# Nanobody substitutions against holo-[acyl-carrier-protein] synthase

Target, holo-[acyl-carrier-protein] synthase from Eubacteriales: MITGIGVDLVEIDRVVRACEKEAFVLRCFTEAELELVHADKKKAADNFAVKEAVAKVLGTGFRGFGPKDIEVLRDGQGKPFVKLYGRAQELAKAQGITAIHISISNTKEFANAFAVGEAEASERMEAKSYERVEDEASEKLEDKCSKKLEDNCSEKLEDKSSEKMEDKSS

Starting binder, a nanobody numbered sequentially along the chain shown: DVQLVESGGGLVQPGGSLRLSCAASESPLSKYVIAWYRQGPGEQRELVAVILKSGGTLYADSVKGRFTISRDNAKNMVYLLMSNLRPEDTAVYYCNRYNSGPWGQGTQVTVSS

Predicted starting complex, target first:
Amino acid sequence: MITGIGVDLVEIDRVVRACEKEAFVLRCFTEAELELVHADKKKAADNFAVKEAVAKVLGTGFRGFGPKDIEVLRDGQGKPFVKLYGRAQELAKAQGITAIHISISNTKEFANAFAVGEAEASERMEAKSYERVEDEASEKLEDKCSKKLEDNCSEKLEDKSSEKMEDKSS
Amino acid sequence: DVQLVESGGGLVQPGGSLRLSCAASESPLSKYVIAWYRQGPGEQRELVAVILKSGGTLYADSVKGRFTISRDNAKNMVYLLMSNLRPEDTAVYYCNRYNSGPWGQGTQVTVSS
């Protein structure tokens, strides 16, 4: 069952300029992501778009968790996937999400990310044995999809309706 | 688990320089993203500098242009060269894996006239 869909479109140049501030990079990206972003600043825009899209799947935006709680990685074939940590992981569990599917498509100017949250269907023949297997599979999928990041690095928090919070952190 | 030992702290005058060292005895530091942190009197511990496995570096805004993090894989060492030191740089300095604990004892840096 699809629990939610998230789409986000970010200007690549805006994210690349934000990454000139090393504090932004360090707030947004995990250890594994730092290597990727350092090698290619366009990857920062891709990962940021994915974090935004996944936050929309969770239905809250970045409320109670940051962009590091949504880690965006590449597998051996270069395909993007996510891991959730902290409160983002807790929100996914609370919604019964067992997988998050990601796609990235870019133009020269924009990074576009699409995310789909999936929950296992509720139809069960036998609750005890299939639910135990589902719970174990859910934990496996969640471990695969779970990582950590913060969204205090968004341009909106920098400039707009969150100025009060930004003033406190400076 | 990586055990890291900080050294090289001391008393220095404003405008002075100091080089901190981060040594590991059991694991190659080249396999890790290493960071320097500091904690001033009554303050929260803050990130100062990061060195990536690839050799890329990142700095907090407050130290950018004055501090240099580097790595010597042959000696299994990470360094923090601090230049043009200011009184606000006074802190205990720690090295660690980025986003990891536990913390070592640190090395005290005091910038005072």
């Amino acid at each position: 069952m699809i629990t939610g869909i998230g789409v986000d479109l970010v200007e690549i140049d805006r994210v690349v300029r934000a990454c000139e501030k090393e504090a932004f990079v360090l707030r947004c990206f995990t250890e594994a992501e730092l290597e990727l972003v350092h090698a290619d600043k366009k990857k920062a825009a891709d990962n940021f778009a994915v974090k935004e899209a996944v936050a929309k799947v969770l239905g809250t935006g970045f409320r109670g968790f940051g962009p590091k709680d949504i880690e965006v990685l590449r597998d051996g074939q270069g395909k993007p996937f996510v891991k959730l940590y902290g409160r983002a992981q807790e929100l996914a569990k609370a919604q019964g999400i067992t997988a998050i599917h990601i796609s990235i498509s870019n133009t020269k100017e924009f990074a576009n990310a699409f995310a789909v949250g999936e929950a296992e269907a509720s139809e069960r023949m036998e609750a005890k044995s299939y639910e135990r297997v589902e719970d174990e599979a859910s934990e496996k999928l969640e471990d695969k999809c779970s990582k950590k990041l913060e969204d205090n690095c968004s341009e909106k928090l920098e400039d707009k309706s969150s100025e009060k919070m930004e003033d406190k952190s400076s | 688990d990586v055990q890291l030992v900080e050294s090289g702290g001391g008393l220095v005058q404003p405008g002075g320089s100091l080089r901190l060292s981060c040594a590991a005895s059991e694991s190659p530091l080249s396999k890790y993203v290493i960071a320097w942190y500091r904690q001033g009197p009554g303050e929260q511990r803050e990130l100062v500098a990061v060195i990536l496995k690839s050799g890329g570096t990142l700095y907090a805004d407050s130290v950018k242009g004055r501090f240099t993090i580097s790595r010597d894989n042959a000696k299994n060492m990470v360094y923090l060269l601090m230049s043009n030191l200011r009184p606000e740089d006074t802190a205990v300095y720690y090295c660690n894996r980025y986003n990891s604990g536990p913390w070592g004892q640190g090395t005290q840096v005091t910038v005072s006239s």

The structures and the outcomes below are all computed, each effect coming from a comparison of interface scores given by a structure prediction model; nothing here was measured.

## Trial 1: L52→I + L58→F

If the starting design, the first incumbent, acquires L52→I + L58→F in its CDR2 loop, which way would binding move?

Upward, most likely: the pair is predicted to be better, and both substitutions are carried forward. I52 keeps the contacts L52 had with the target's L34, E35 and H38. F58 still packs against target E22, L26 and L34, and adds V25. A larger aromatic ring probably suits this greasy patch, though the trial cannot divide the credit between the two changes.

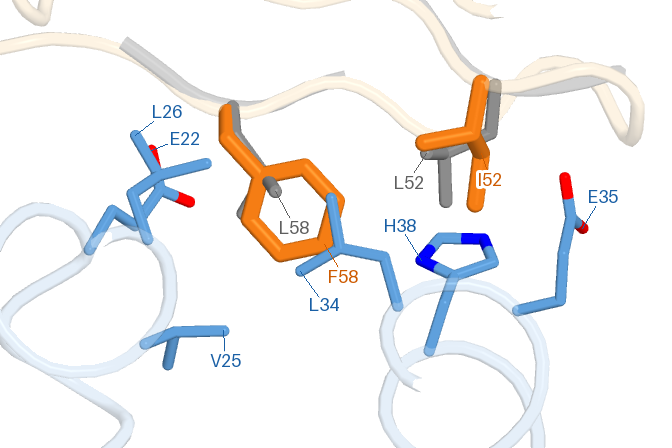
Close-up of L52→I + L58→F, with the old side chains gray, the new ones orange and the target's E22, V25, L26, L34, E35 and H38 blue. These views use one predicted model apiece and draw its polar contacts as dashes; the text follows the consensus of the predictions, so the two can differ.

## Trial 2: Y59→G + Y98→R

How would Y59→G + Y98→R, one change in CDR2 and one in CDR3, rate as a modification to the incumbent's binding?

Harmful, most likely; the incumbent stays. G59 keeps the hydrogen bond that the binder's backbone makes to target E22. Y98 had packed on target L26, E31 and L34, with side-chain hydrogen bonds to the backbone of L26 and to K68; R98 keeps only the packing on E31. The binder's K64 also loses its salt bridge with E22. Losing the tyrosine's broad contact may explain the predicted drop, but the two substitutions were not separated.

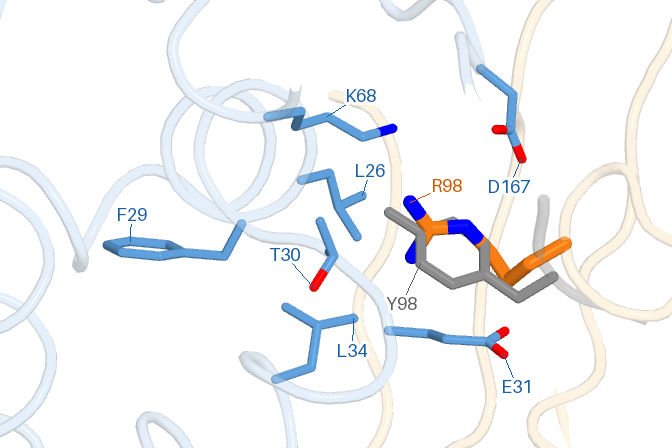
Close-up of Y98→R, the old binder laid onto the new pose, with target residues including L26, E31, L34 and K68.

## Trial 3: F58→A

Does F58→A, a single change in CDR2, compromise binding relative to the incumbent?

Yes, and severely, according to the prediction; F58 stays. The phenylalanine had packed on target E22, V25, L26 and L34, whereas A58 has no contacts that can be placed with confidence. The likely reason is size: alanine is too small to fill the space the ring occupied.

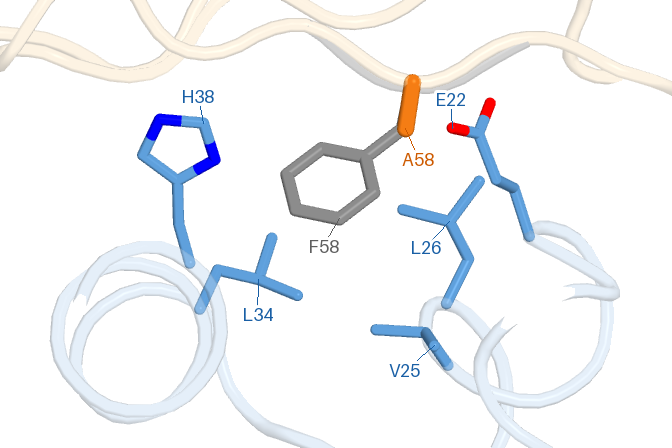
Close-up of F58→A, the variant laid onto the earlier design's pose, with the target's E22, V25, L26, L34 and H38.

## Trial 4: G56→T + Y98→D

Suppose the incumbent acquires G56→T in CDR2 and Y98→D in CDR3. Which direction would binding move?

Downward, most likely, so neither change is kept. T56 gains a hydrogen bond and packing with target H38, which G56 only grazed. D98, however, holds no steady contact with the target, and the binder settles into a shifted pose in which S54 loses its hydrogen bonds to target E35. A small, negatively charged side chain is probably a poor stand-in for tyrosine beside L26 and L34, but G56→T may share the blame.

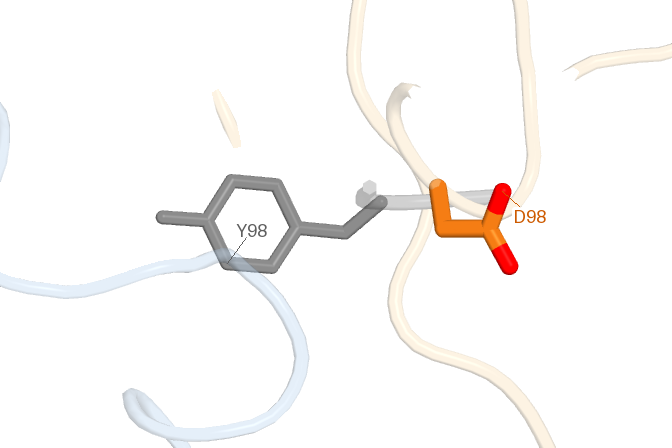
Close-up of Y98→D, the old binder laid onto the new pose, with no target residue close enough to be drawn.

## Trial 5: Y59→F

How does Y59→F, which removes only a hydroxyl group in CDR2, rate for binding?

Neutral, most likely: it is predicted to perform about as well as the incumbent, which stays unchanged. The one listed contact here is a hydrogen bond from the binder's own backbone to target E22, and F59 retains it. The tyrosine's hydroxyl made no listed contact, so its loss plausibly costs little.

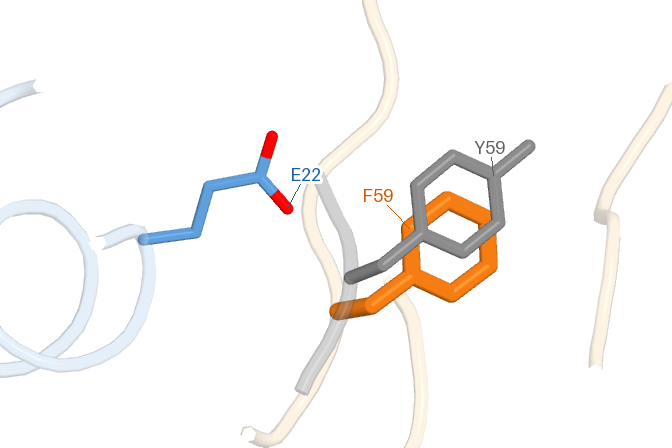
Close-up of Y59→F, with the target's E22.

## Trial 6: Y98→L

Does Y98→L, a single change in CDR3, compromise binding relative to the incumbent?

No, it is a predicted improvement, and L98 is carried forward. The contacts do not explain why. Y98 had packed on target L26, E31 and L34 and made hydrogen bonds to the backbone of L26 and to K68; L98 only brushes E31 and L34. The pose shifts as well, so the gain may come from something a contact list misses.

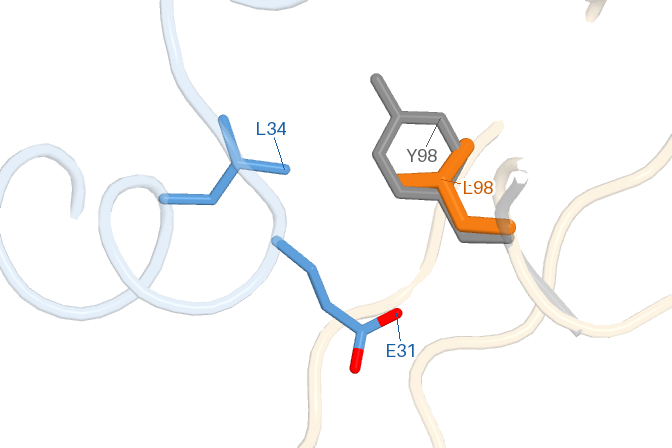
Close-up of Y98→L, the old binder laid onto the new pose, with the target's E31 and L34.

## Trial 7: G56→I + N99→R

With L98 now in the incumbent, imagine adding G56→I in CDR2 and N99→R in CDR3. Where would binding go?

Sharply downward, most likely, and the incumbent stands. Locally, the new side chains look busy: I56 packs on target H38, while R99 packs on K68, hydrogen-bonds to its backbone and forms a salt bridge with D69. Yet the pose shifts, and F58 loses its packing on target V25. Placing arginine beside K68, another positive charge, may be part of the cost, but the pair does not show which change does the damage.

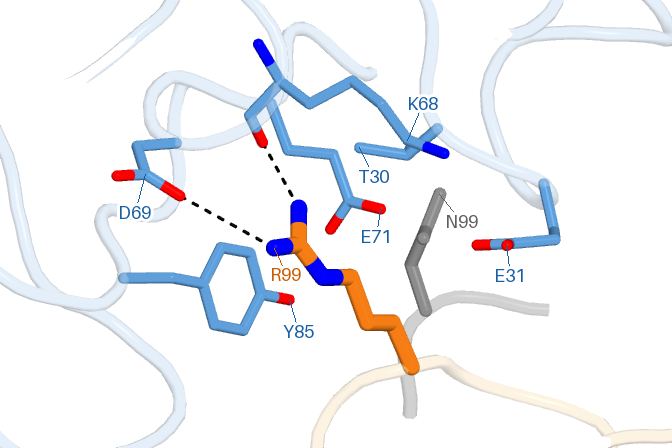
Close-up of N99→R, the old binder laid onto the new pose, with target residues including E31, K68 and D69.

## Trial 8: K53→F + Y59→D

How would K53→F + Y59→D, both in CDR2, rate as a modification to binding?

Very harmful, most likely; both are dropped. F53 packs on target E31 and E35 and keeps its backbone hydrogen bond to E35, and D59 keeps its own to E22. Elsewhere, F58 loses its packing on target L26 and K64 loses its packing on E22. One plausible reason is charge, since D59 brings a negative side chain near the negative E22, though the role of K53→F remains open.

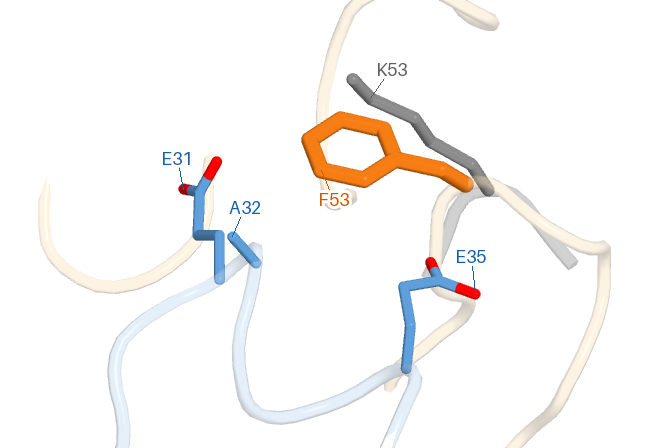
Close-up of K53→F, with the target's E31, A32 and E35.

## Trial 9: I52→N

Does I52→N, alone in CDR2, compromise binding relative to the incumbent?

Yes, by a wide margin in the prediction, so I52 remains. It had packed on target L34, E35 and H38; N52 has no reliably placed contacts. Polarity is the likely problem, because asparagine offers little to a leucine that a greasy side chain had been covering.

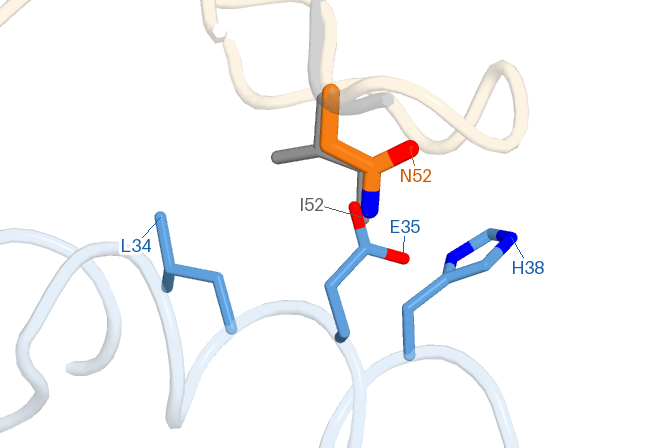
Close-up of I52→N, the variant laid onto the earlier design's pose, with the target's L34, E35 and H38.

## Trial 10: S54→R + F58→R

If the incumbent takes on two arginines in CDR2, S54→R + F58→R, which way does binding move?

Steeply downward, most likely, and neither is kept. S54 had bonded to target E35 through both its backbone and its side chain, and F58 had covered E22, V25, L26 and L34. Neither arginine can be placed with confidence. A charged side chain is probably ill-suited to the greasy patch under position 58, even with E22 nearby, but the effect of S54→R is not isolated.

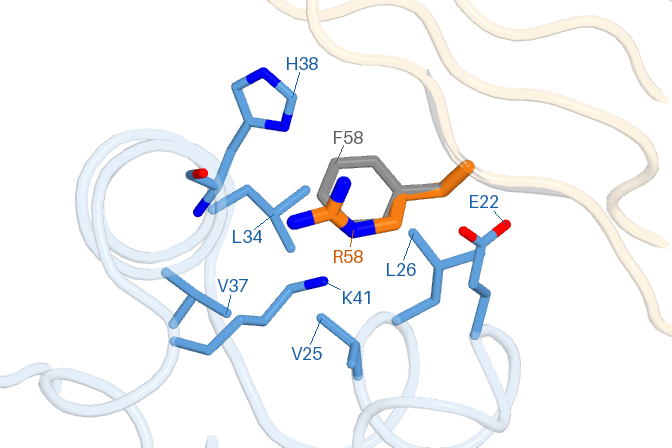
Close-up of F58→R, the variant laid onto the earlier design's pose, with target residues including E22, V25, L26 and L34.

## Trial 11: N99→E

How does N99→E, a new negative charge in CDR3, rate for binding?

Neutral, most likely: the prediction puts it level with the incumbent, which is retained. N99 had only skimmed target K68. E99 packs on target E31 despite the like charge, and the pose shifts. Any gain in packing may be offset by that repulsion.

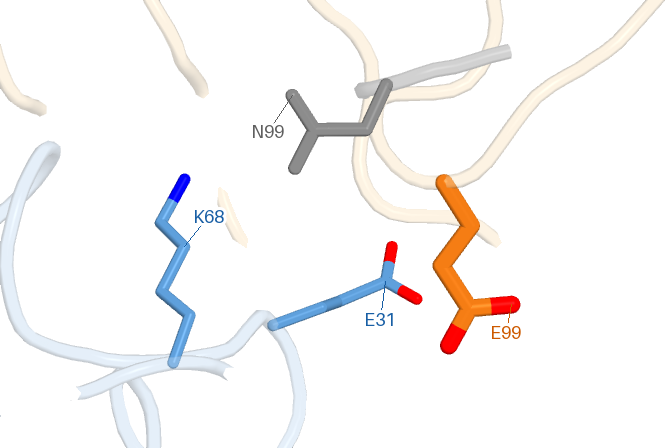
Close-up of N99→E, with the target's E31 and K68.

## Trial 12: F58→L + N99→D

Does F58→L in CDR2, together with N99→D in CDR3, compromise binding relative to the incumbent?

Yes, heavily, by the prediction, and the incumbent keeps F58 and N99. D99 gains a salt bridge with target K68, but L58 reaches only E22 and L26, giving up V25 and L34. The backbone hydrogen bond from Y59 to target E22 also disappears as the pose shifts. The smaller side chain at 58 probably contributes, although the two effects are not separated.

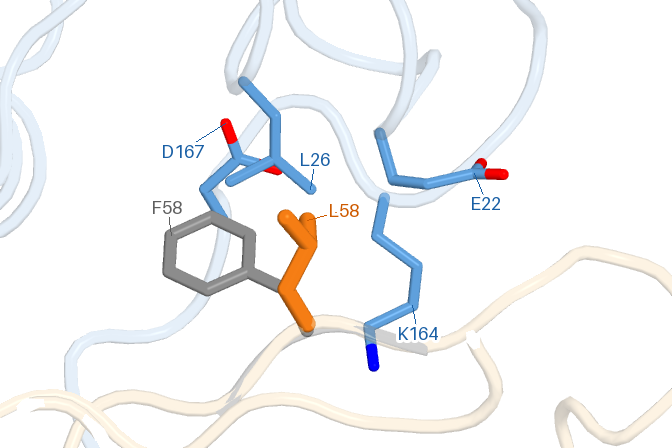
Close-up of F58→L, the old binder laid onto the new pose, with the target's E22, L26, K164 and D167.

## Trial 13: G56→K

Were the incumbent to acquire G56→K, a single CDR2 change, where would binding head?

Far downward, most likely; G56 stays. K56 packs on target H38, but the pose shifts: S54 loses its side-chain hydrogen bond to target E35, F58 loses L34, and K64 loses its packing on E22. The long side chain probably takes up room that glycine left free, at the expense of its neighbors' contacts.

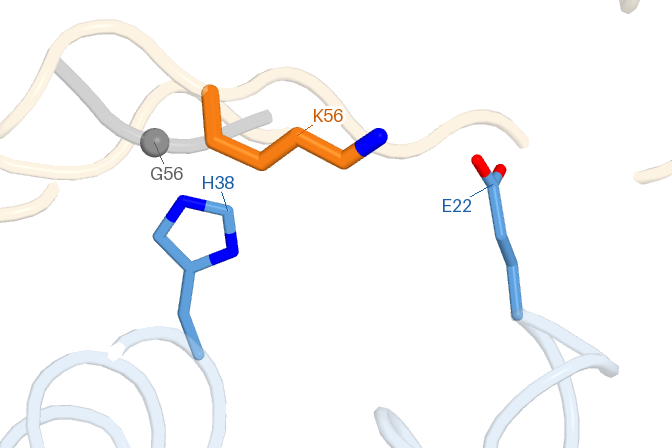
Close-up of G56→K, with the target's E22 and H38.

## Trial 14: G56→S + Y59→F

How would G56→S + Y59→F, two modest changes in CDR2, rate for binding?

Very harmful, most likely, so both are set aside. Neither S56 nor F59 has a confidently placed contact, and the backbone hydrogen bond from position 59 to target E22 is no longer reliably seen. Y59→F alone looked neutral in an earlier incumbent, which casts suspicion on G56→S, but that test was made before L98 arrived. The contacts do not settle the cause.

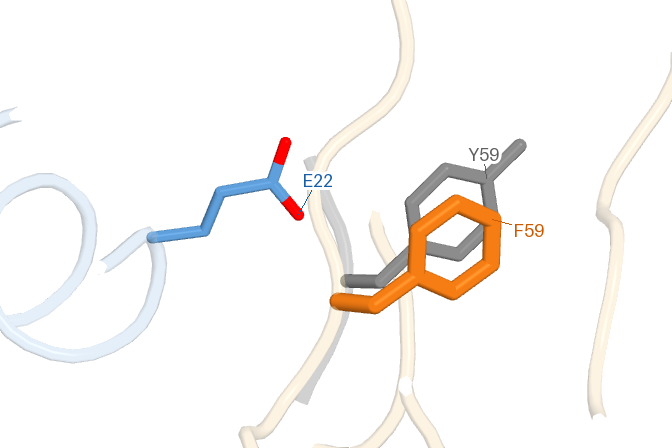
Close-up of Y59→F, with the target's E22.

## Trial 15: V33→T + L98→Y

Does V33→T in CDR1, joined by L98→Y in CDR3, compromise binding relative to the incumbent?

No, it is a predicted improvement, and both substitutions are adopted. T33 still packs on target E31 and adds a hydrogen bond to it, while Y98 packs on E31, which L98 merely grazed. A polar side chain plausibly suits the glutamate better than valine, but the credit belongs to the pair. The tyrosine at 98 is the starting residue restored, now in a changed setting.

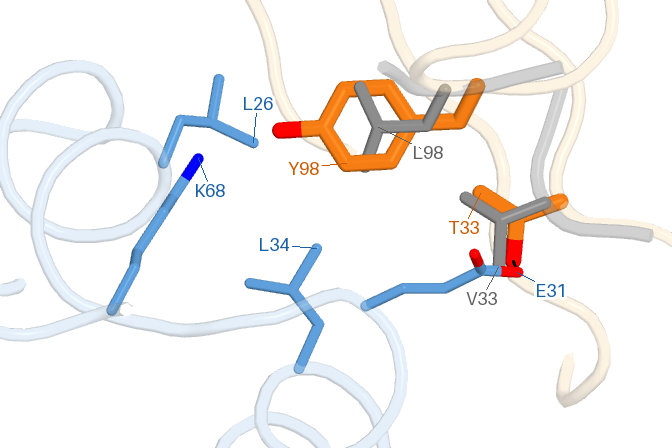
Close-up of V33→T + L98→Y, with the target's L26, E31, L34 and K68.

## The final design

The last incumbent is the overall best, predicted to be far better than the start. It differs from it by V33→T, L52→I and L58→F.

Final binder: DVQLVESGGGLVQPGGSLRLSCAASESPLSKYTIAWYRQGPGEQRELVAVIIKSGGTFYADSVKGRFTISRDNAKNMVYLLMSNLRPEDTAVYYCNRYNSGPWGQGTQVTVSS

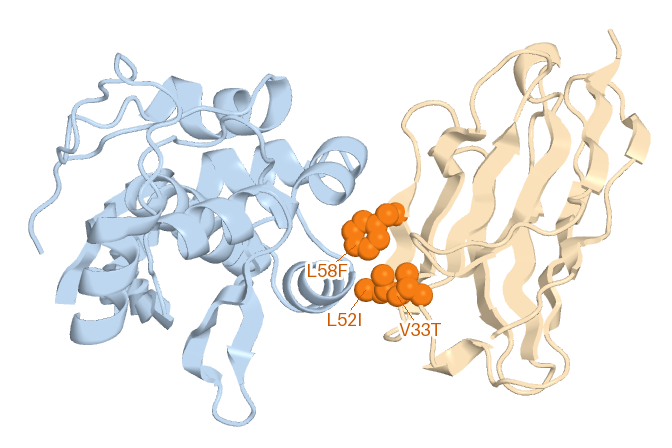
The whole final complex, target pale blue and binder pale orange, with the side chains that differ from the start as orange spheres.

## What this target wants from a binder

The predictions favor a greasy CDR2 core facing the target's helices. Position 58 carries much of it and calls for a large aromatic: phenylalanine covers E22, V25, L26 and L34, while alanine alone fails badly, and leucine and arginine fail in pairs. Position 52 wants a greasy side chain against L34, E35 and H38; asparagine fails there, but isoleucine's edge over leucine was never isolated.

Around that core, the target's glutamates favor hydrogen bonds and positive charge. T33 meets E31, S54 meets E35, and K64, never varied, forms a salt bridge with E22. At 59 the backbone does the visible work, so phenylalanine can pass for tyrosine, though not in every combination.

Glycine is the safest choice at 56. Lysine alone is predicted to be very damaging, and every pair with a replacement there also loses, even when H38 gains a contact. Position 98 is less settled: leucine and tyrosine each appear in improvements, while arginine and aspartate appear only in losing pairs. At 99, glutamate is tolerated without benefit.

The broader caution is that a new contact is not a gain in itself. Several losing designs add one while the pose shifts and established contacts fall away.